# Side-chain replacements in a minibinder against a HIT domain protein

The target is a HIT domain-containing protein from Sheuella amnicola, or possibly one domain of it.

Target sequence: MFRIREPKFYTHRDLAIKRPSPFIENLESGYINESERAFVIRDKKPRAPIHFLVIPKVRIISILDAPQDLIAEMIQLAKETAAQHGIADSGFRLVINTNPQGLQTVYHLHIHLLGGRQLKAPFW

Starting binder, 63 residues: MKYIVKLKGPGGIEVFLELDENFNILKLSYKEWDPAASHYSEKQQKSLARDIAELIAKELRNQ

A model of the two together, with the target as the first chain:
Amino acid sequence: MFRIREPKFYTHRDLAIKRPSPFIENLESGYINESERAFVIRDKKPRAPIHFLVIPKVRIISILDAPQDLIAEMIQLAKETAAQHGIADSGFRLVINTNPQGLQTVYHLHIHLLGGRQLKAPFW
Amino acid sequence: MKYIVKLKGPGGIEVFLELDENFNILKLSYKEWDPAASHYSEKQQKSLARDIAELIAKELRNQ
Repeated sequence: MFRIREPKFYTHRDLAIKRPSPFIENLESGYINESERAFVIRDKKPRAPIHFLVIPKVRIISILDAPQDLIAEMIQLAKETAAQHGIADSGFRLVINTNPQGLQTVYHLHIHLLGGRQLKAPFW
Repeated sequence: MKYIVKLKGPGGIEVFLELDENFNILKLSYKEWDPAASHYSEKQQKSLARDIAELIAKELRNQ
């Protein structure tokens, strides 16, 4: 006989933080785009025809740790990248997941840039 | 009596545990629950799944 337990330890983000960043350690190819302090790569499992990640070159854990001017630089890089890939007029979404309840699973700050089709779910 | 634990964990890894009545791990498997997990290698995913499983078992034994 089995009993099911659902403990709330998905909030134990330190298990991921203690490991090297996969965006640095496992980088396979060059950047799609970059700025002084940030770079853009493809998401390895895209959720849209355009699904890029905008990432600071220095590992910052979440947006809560990011200096104001770095946040501005990352958003500007996202806008430029969207324009270069032809989705500025049709539209795109920027998503920043923060901490476990915000569904952050990789603890190296990243902005999702999603577009290239009609996106389905507004919010949940 | 055995326990089944299913948990969406950090790194985008979901673990599936079978534990004995003393919370020793009898079986461990995992899968990606968040696509961001694919930025980790399979070796890194397996290592993370083991860490999650051991934390689960430790916390259950201490209740």

The site spans the target's N-terminal strand, a helical stretch bearing His12, Leu15 and Pro22, and loops around Arg19, Lys45 and Thr105. The binder meets it with its first strand, two helices and connecting loops. All structures and binding outcomes here are computed, not measured. Each round modifies the current lead, initially the starting binder, and is compared with it.

## Round 1: Leu7→Tyr, Pro10→Phe, Leu48→Lys

These replacements yield a looser predicted binder. In the lead, Leu7 rests on the target's Tyr10, Pro10 grazes its first helix, and Leu48 lies against its Leu15 and Arg19. Lysine could repel that arginine, but the variant has no reliable pose to show the cause.

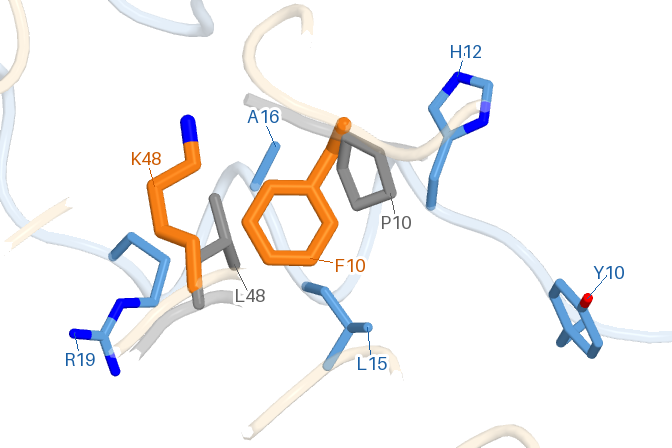
Pro10→Phe and Leu48→Lys near target Tyr10, Leu15 and Arg19, with old side chains gray, new ones orange and target residues blue. Here and below, any dashes link polar atoms that lie close in one sampled model; the text follows the consensus of the predictions, so the two can differ.

## Round 2: Ala36→Glu

In this variant, the modelled hold on the target is stronger. Ala36, in the binder's first helix, only brushes the target's Thr105 and Val106. Glutamate reaches farther, hydrogen-bonding to target Thr105, His110 and His112. These bonds apparently outweigh the nearby negative charge of target Asp43. The variant becomes the current lead.

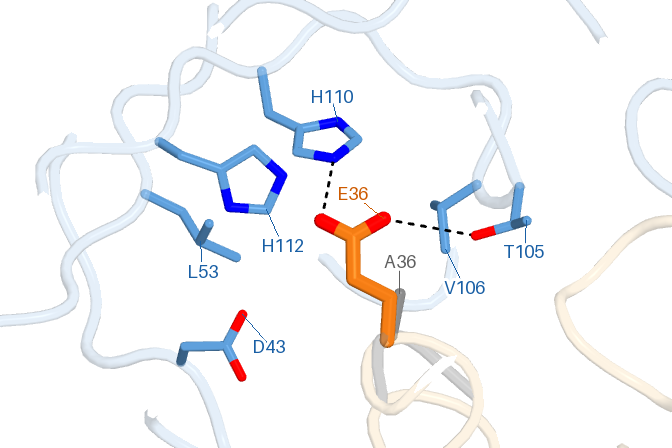
Ala36→Glu beside target Asp43, Thr105, His110 and His112.

## Round 3: Asp51→Thr, Glu59→Lys

This pair seems to diminish predicted affinity sharply. In the binder's second helix, Asp51 forms a salt bridge with target Arg19, and Glu59 hydrogen-bonds to target His12. Both carboxylates are removed, so either loss could matter; the variant cannot be placed with confidence.

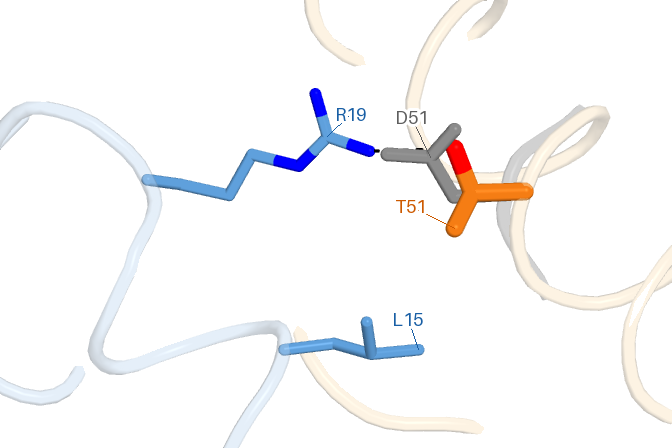
Asp51→Thr beside target Leu15 and Arg19.

## Round 4: Lys6→Glu

This replacement yields a predicted binder equivalent to the current lead, which is retained. Either side chain on the first strand makes only glancing contact with target Glu6, which may explain why reversing the charge matters little.

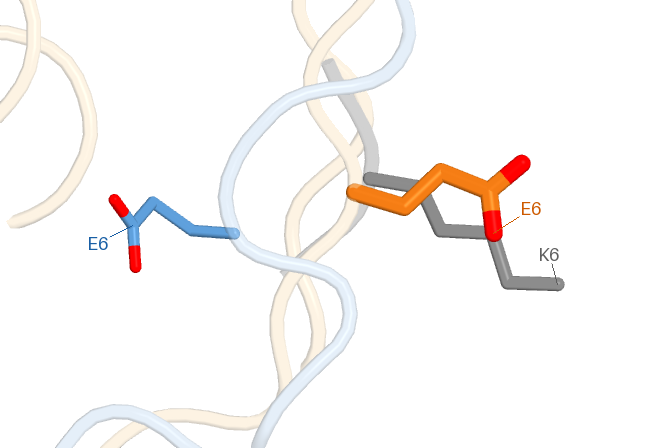
Lys6→Glu beside target Glu6.

## Round 5: Val5→Leu, Leu48→Val, Glu59→Tyr

Here the computed hold is much weaker, and no dependable pose emerges. Val5 has no persistent target contact in the lead. Shortening Leu48 could loosen packing on target Leu15 and Arg19, while tyrosine displaces the carboxylate that bonds to target His12.

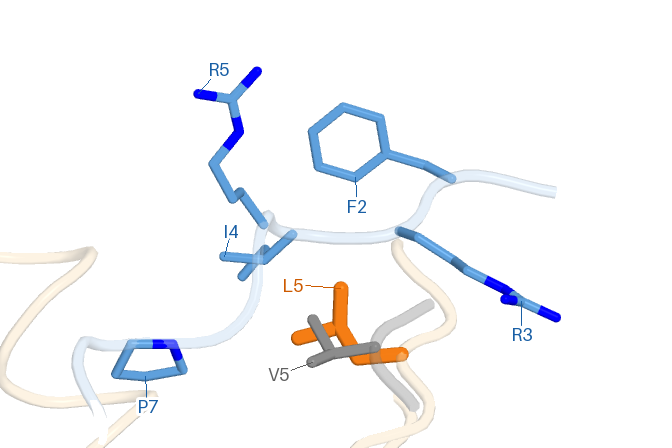
Val5→Leu near target Arg3, Arg5 and Pro7.

## Round 6: Tyr40→Trp

Tryptophan seems to diminish predicted affinity. Tyr40, in the loop between the binder's helices, lies against target Pro22. The larger ring keeps that contact and also reaches target Arg19, so the contacts do not explain the decline.

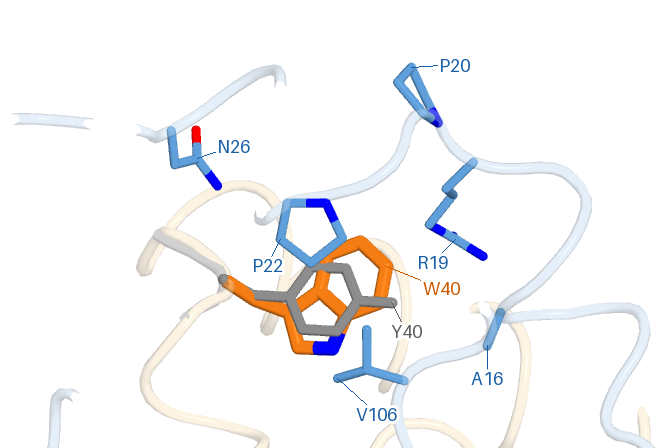
Tyr40→Trp beside target Arg19 and Pro22.

## Round 7: His39→Gln, Glu59→Thr

Together these yield a looser binder in the model. His39 nestles among target Pro22, Phe23, Asp43, Lys44 and Leu53, with backbone-mediated hydrogen bonds to Asn26 and Lys44. Glutamine loses those bonds and the Asp43 and Leu53 contacts, suggesting that a ring fills the pocket better. However, Thr59 also gives up the bond to target His12.

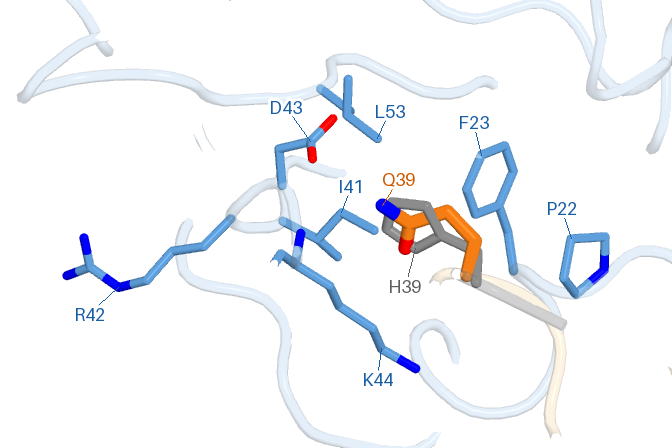
His39→Gln among target Pro22, Phe23, Lys44 and Leu53.

## Round 8: Asp34→Met, Leu48→Asp

With these replacements, the predicted hold is far weaker. The binder's loop residue Asp34 hydrogen-bonds to target Thr105, a role methionine suits poorly, and Asp48 puts charge where leucine meets target Leu15. Without a trustworthy pose, both explanations remain tentative.

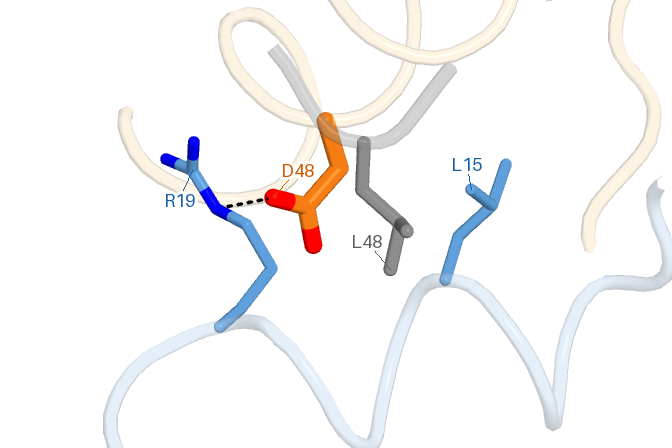
Leu48→Asp beside target Leu15 and Arg19.

## Round 9: Glu36→Thr, Leu48→Pro

This combination seems to cut computed affinity severely and leaves the pose uncertain. Threonine is probably too short to reproduce Glu36's bonds to target His110 and His112, and proline may distort the binder's second helix.

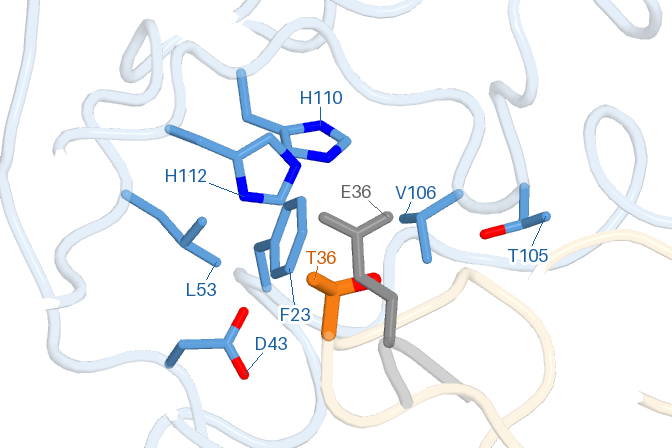
Glu36→Thr near target Thr105, His110 and His112, with the variant overlaid on the earlier design's pose.

## Round 10: Leu7→Val, Tyr40→Leu

These replacements yield a looser predicted binder. Val7 still touches target Pro7, and Leu40 still touches target Pro22, but the binder's neighboring His39 loses its Pro22 contact. The smaller side chains may fit less snugly, although their effects cannot be separated.

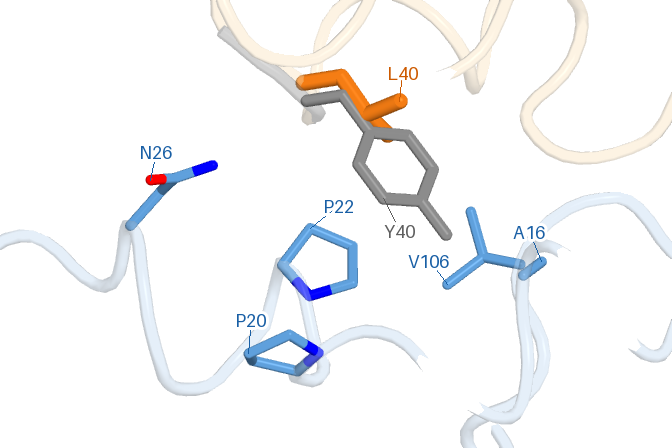
Tyr40→Leu near target Pro20, Pro22 and Asn26.

## Round 11: His39→Phe

In this variant, the modelled hold is essentially unchanged. Phenylalanine occupies the same pocket and adds target Ile41, but cannot keep histidine's hydrogen bond to the target's Lys44 backbone. Binder Ser38 gains a bond to Lys44. The gains and loss may cancel, and the current lead stands.

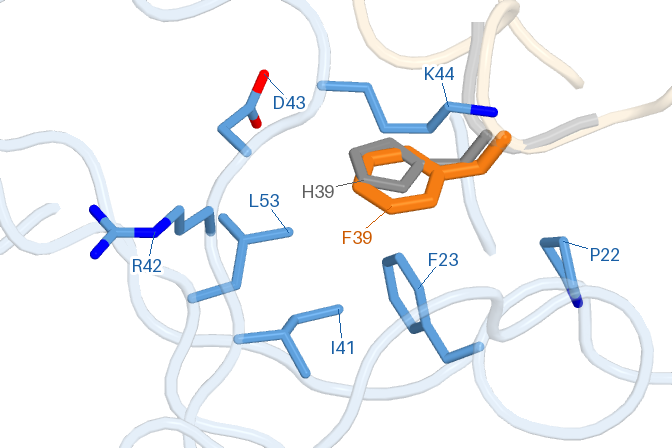
His39→Phe among target Phe23, Ile41, Lys44 and Leu53.

## Round 12: Gly11→Glu, Ile56→Lys

The pair seems to diminish predicted affinity greatly. Gly11, in a binder loop, makes a backbone hydrogen bond with target Thr105; Glu11 loses it and touches target Ala16 instead. Position 56, previously without steady contact, gains a salt bridge to target Glu6 and packing on Tyr10. Glycine may permit a backbone shape worth more than these additions.

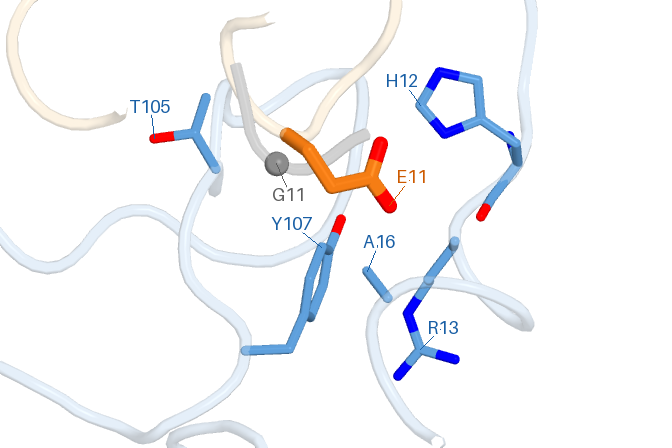
Gly11→Glu near target Ala16 and Thr105.

## Round 13: Gly12→Leu, Tyr40→Met, Gln44→Lys

This set yields a much looser computed binder with no well-defined pose. Leucine adds bulk where Gly12 skims target Thr105, methionine removes the ring on target Pro22, and lysine replaces the amide bonded to target Asn26. Any of these could contribute.

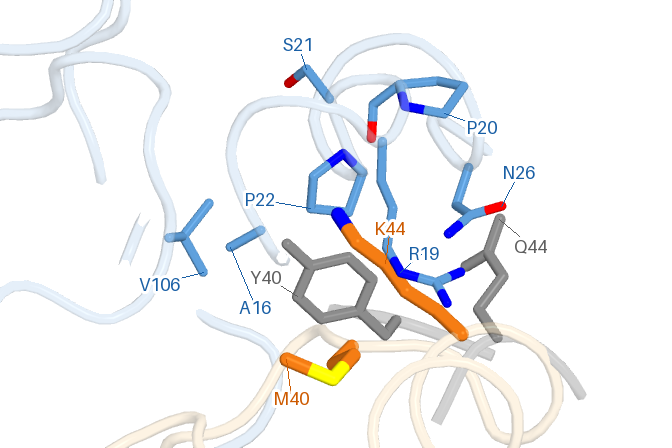
Tyr40→Met and Gln44→Lys near target Pro22 and Asn26, with the variant overlaid on the earlier design's pose.

## Round 14: Lys8→Pro, Glu32→Asp, Ser47→Phe

In this variant, the expected hold is far weaker and the placement unreliable. Lys8 scarcely meets the target, but proline could disrupt the binder's first strand. Aspartate shortens the side chain salt-bridged to target Lys45, and phenylalanine lacks the hydroxyl that Ser47 offers target Arg19.

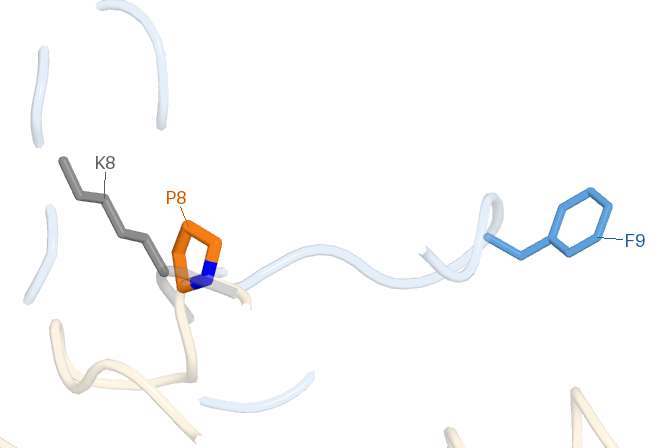
Lys8→Pro beside target Phe9.

## Round 15: Trp33→Arg, Pro35→Glu

These replacements seem to lower modelled affinity steeply. Trp33 packs against target Leu103 and Thr105, and Pro35 against target Arg47; their substitutes barely reach those partners. Between them, binder Asp34 loses Thr105 and bonds through backbone to Arg47, suggesting that the loop shifts.

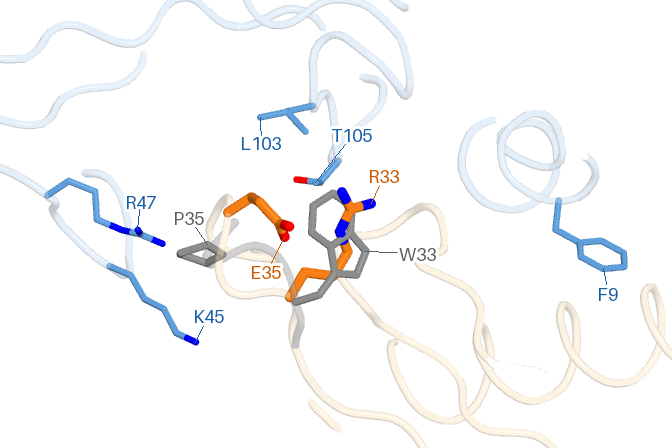
Trp33→Arg and Pro35→Glu near target Arg47, Leu103 and Thr105.

## Round 16: Val5→Arg, Glu36→Arg, Leu55→Arg

The arginines yield a far looser predicted binder, without a credible pose. Arg36 replaces the acceptor for the target's histidines, Arg55 alters packing on target His12 and Leu15, and position 5 brings positive charge toward the target's arginine-bearing strand. Individual contributions are unresolved.

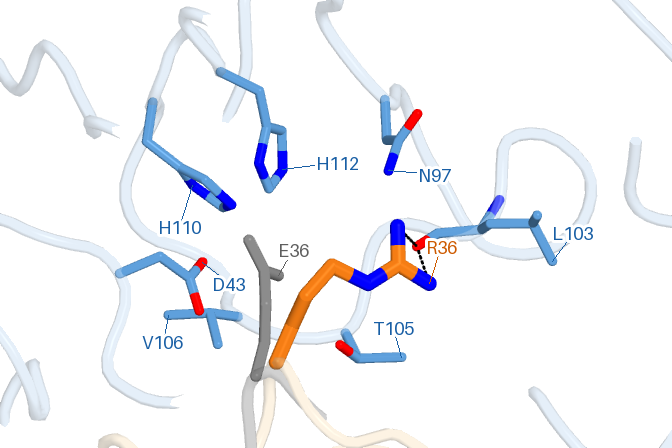
Glu36→Arg near target Asp43, His110 and His112.

## Round 17: Tyr3→Asp, Leu7→Gln, Ser47→Glu

With this set, the computed hold is stronger. Tyr3 only grazes target Arg3, whereas aspartate forms salt bridges with target Arg3 and Arg5. Gln7 retains target Pro7 and adds a hydrogen bond to the Phe9 backbone. Glu47 turns serine's hydrogen bonding with target Arg19 into a salt bridge, although binder Leu48 loses its packing on Leu15 and Arg19. Better charge and polar matching plausibly explains the joint gain, and all three are carried into the new lead.

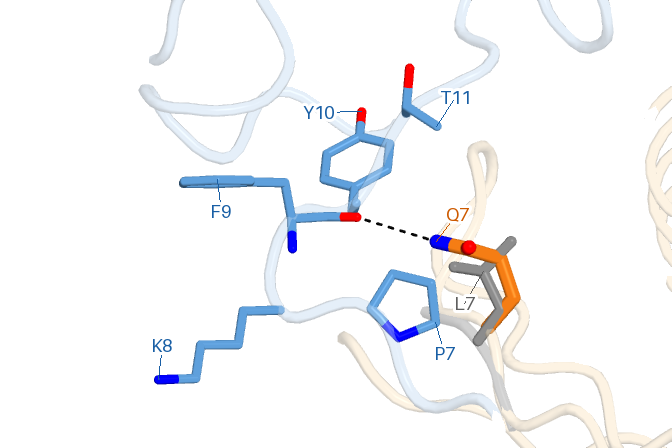
Leu7→Gln beside target Pro7, Phe9 and Tyr10.

## Round 18: His39→Phe, Leu55→Gln

This pair seems to enhance predicted affinity and is adopted. Phe39 extends the pocket contacts to target Ile41 and Leu53. Gln55 packs on target His12 and Leu15 as leucine does, while nearby binder Glu59 regains its hydrogen bond to His12. His39→Phe alone is neutral on the earlier lead, so the gain may come from Gln55 or from the combination.

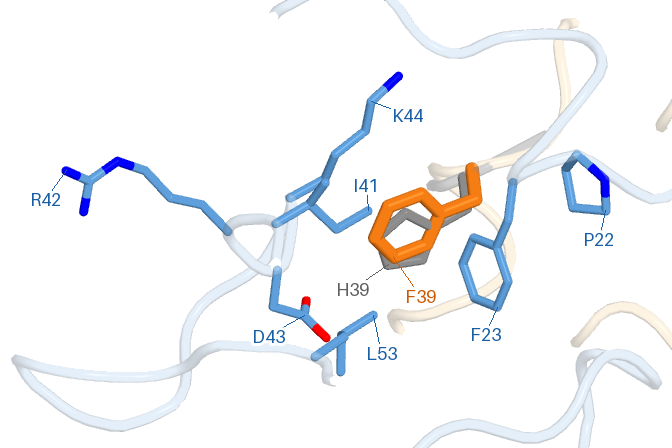
His39→Phe among target Pro22, Phe23, Ile41 and Leu53.

## The resulting design

The best design overall carries Tyr3→Asp, Leu7→Gln, Ala36→Glu, His39→Phe, Ser47→Glu and Leu55→Gln. It is predicted to bind far better than the starting binder, with a confidently modelled interface.

Final sequence: MKDIVKQKGPGGIEVFLELDENFNILKLSYKEWDPEASFYSEKQQKELARDIAEQIAKELRNQ

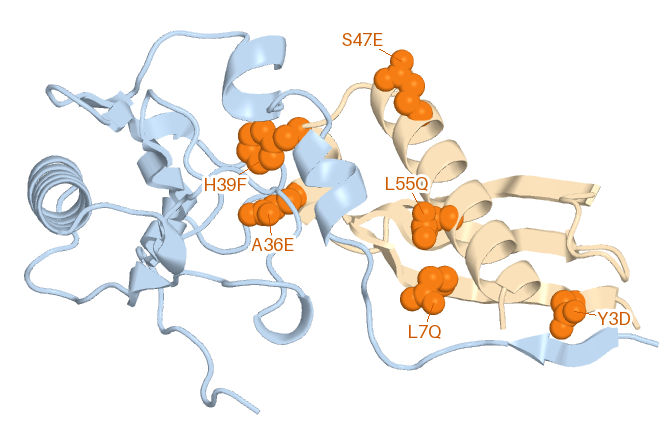
The whole final complex, with the target pale blue, the binder pale orange and side chains that differ from the start as orange spheres.

## What the target wants from a binder

The predictions favor acidic side chains facing the target's histidines and arginines. The clearest case is binder Glu36, bonded to target Thr105, His110 and His112. Evidence from combined replacements supports Asp3 against target Arg5, Glu47 and Asp51 against Arg19, and Glu59 against His12.

They also favor a first strand paired with the target's N-terminal strand, with glutamine at binder position 7 reaching the target backbone. Position 39 suits a ring, either histidine or phenylalanine, and position 40 does best with tyrosine among the residues tried. Gly11, Trp33 and Asp34 are worth keeping around target Thr105, and position 55 accommodates glutamine.

The predictions argue against removing the interface carboxylates, enlarging the glycines at 11 and 12, or introducing proline into the first strand or second helix, although these changes occur only in combinations. Extra contact alone is no guide: tryptophan at position 40 touches more of the target yet is predicted to bind less well.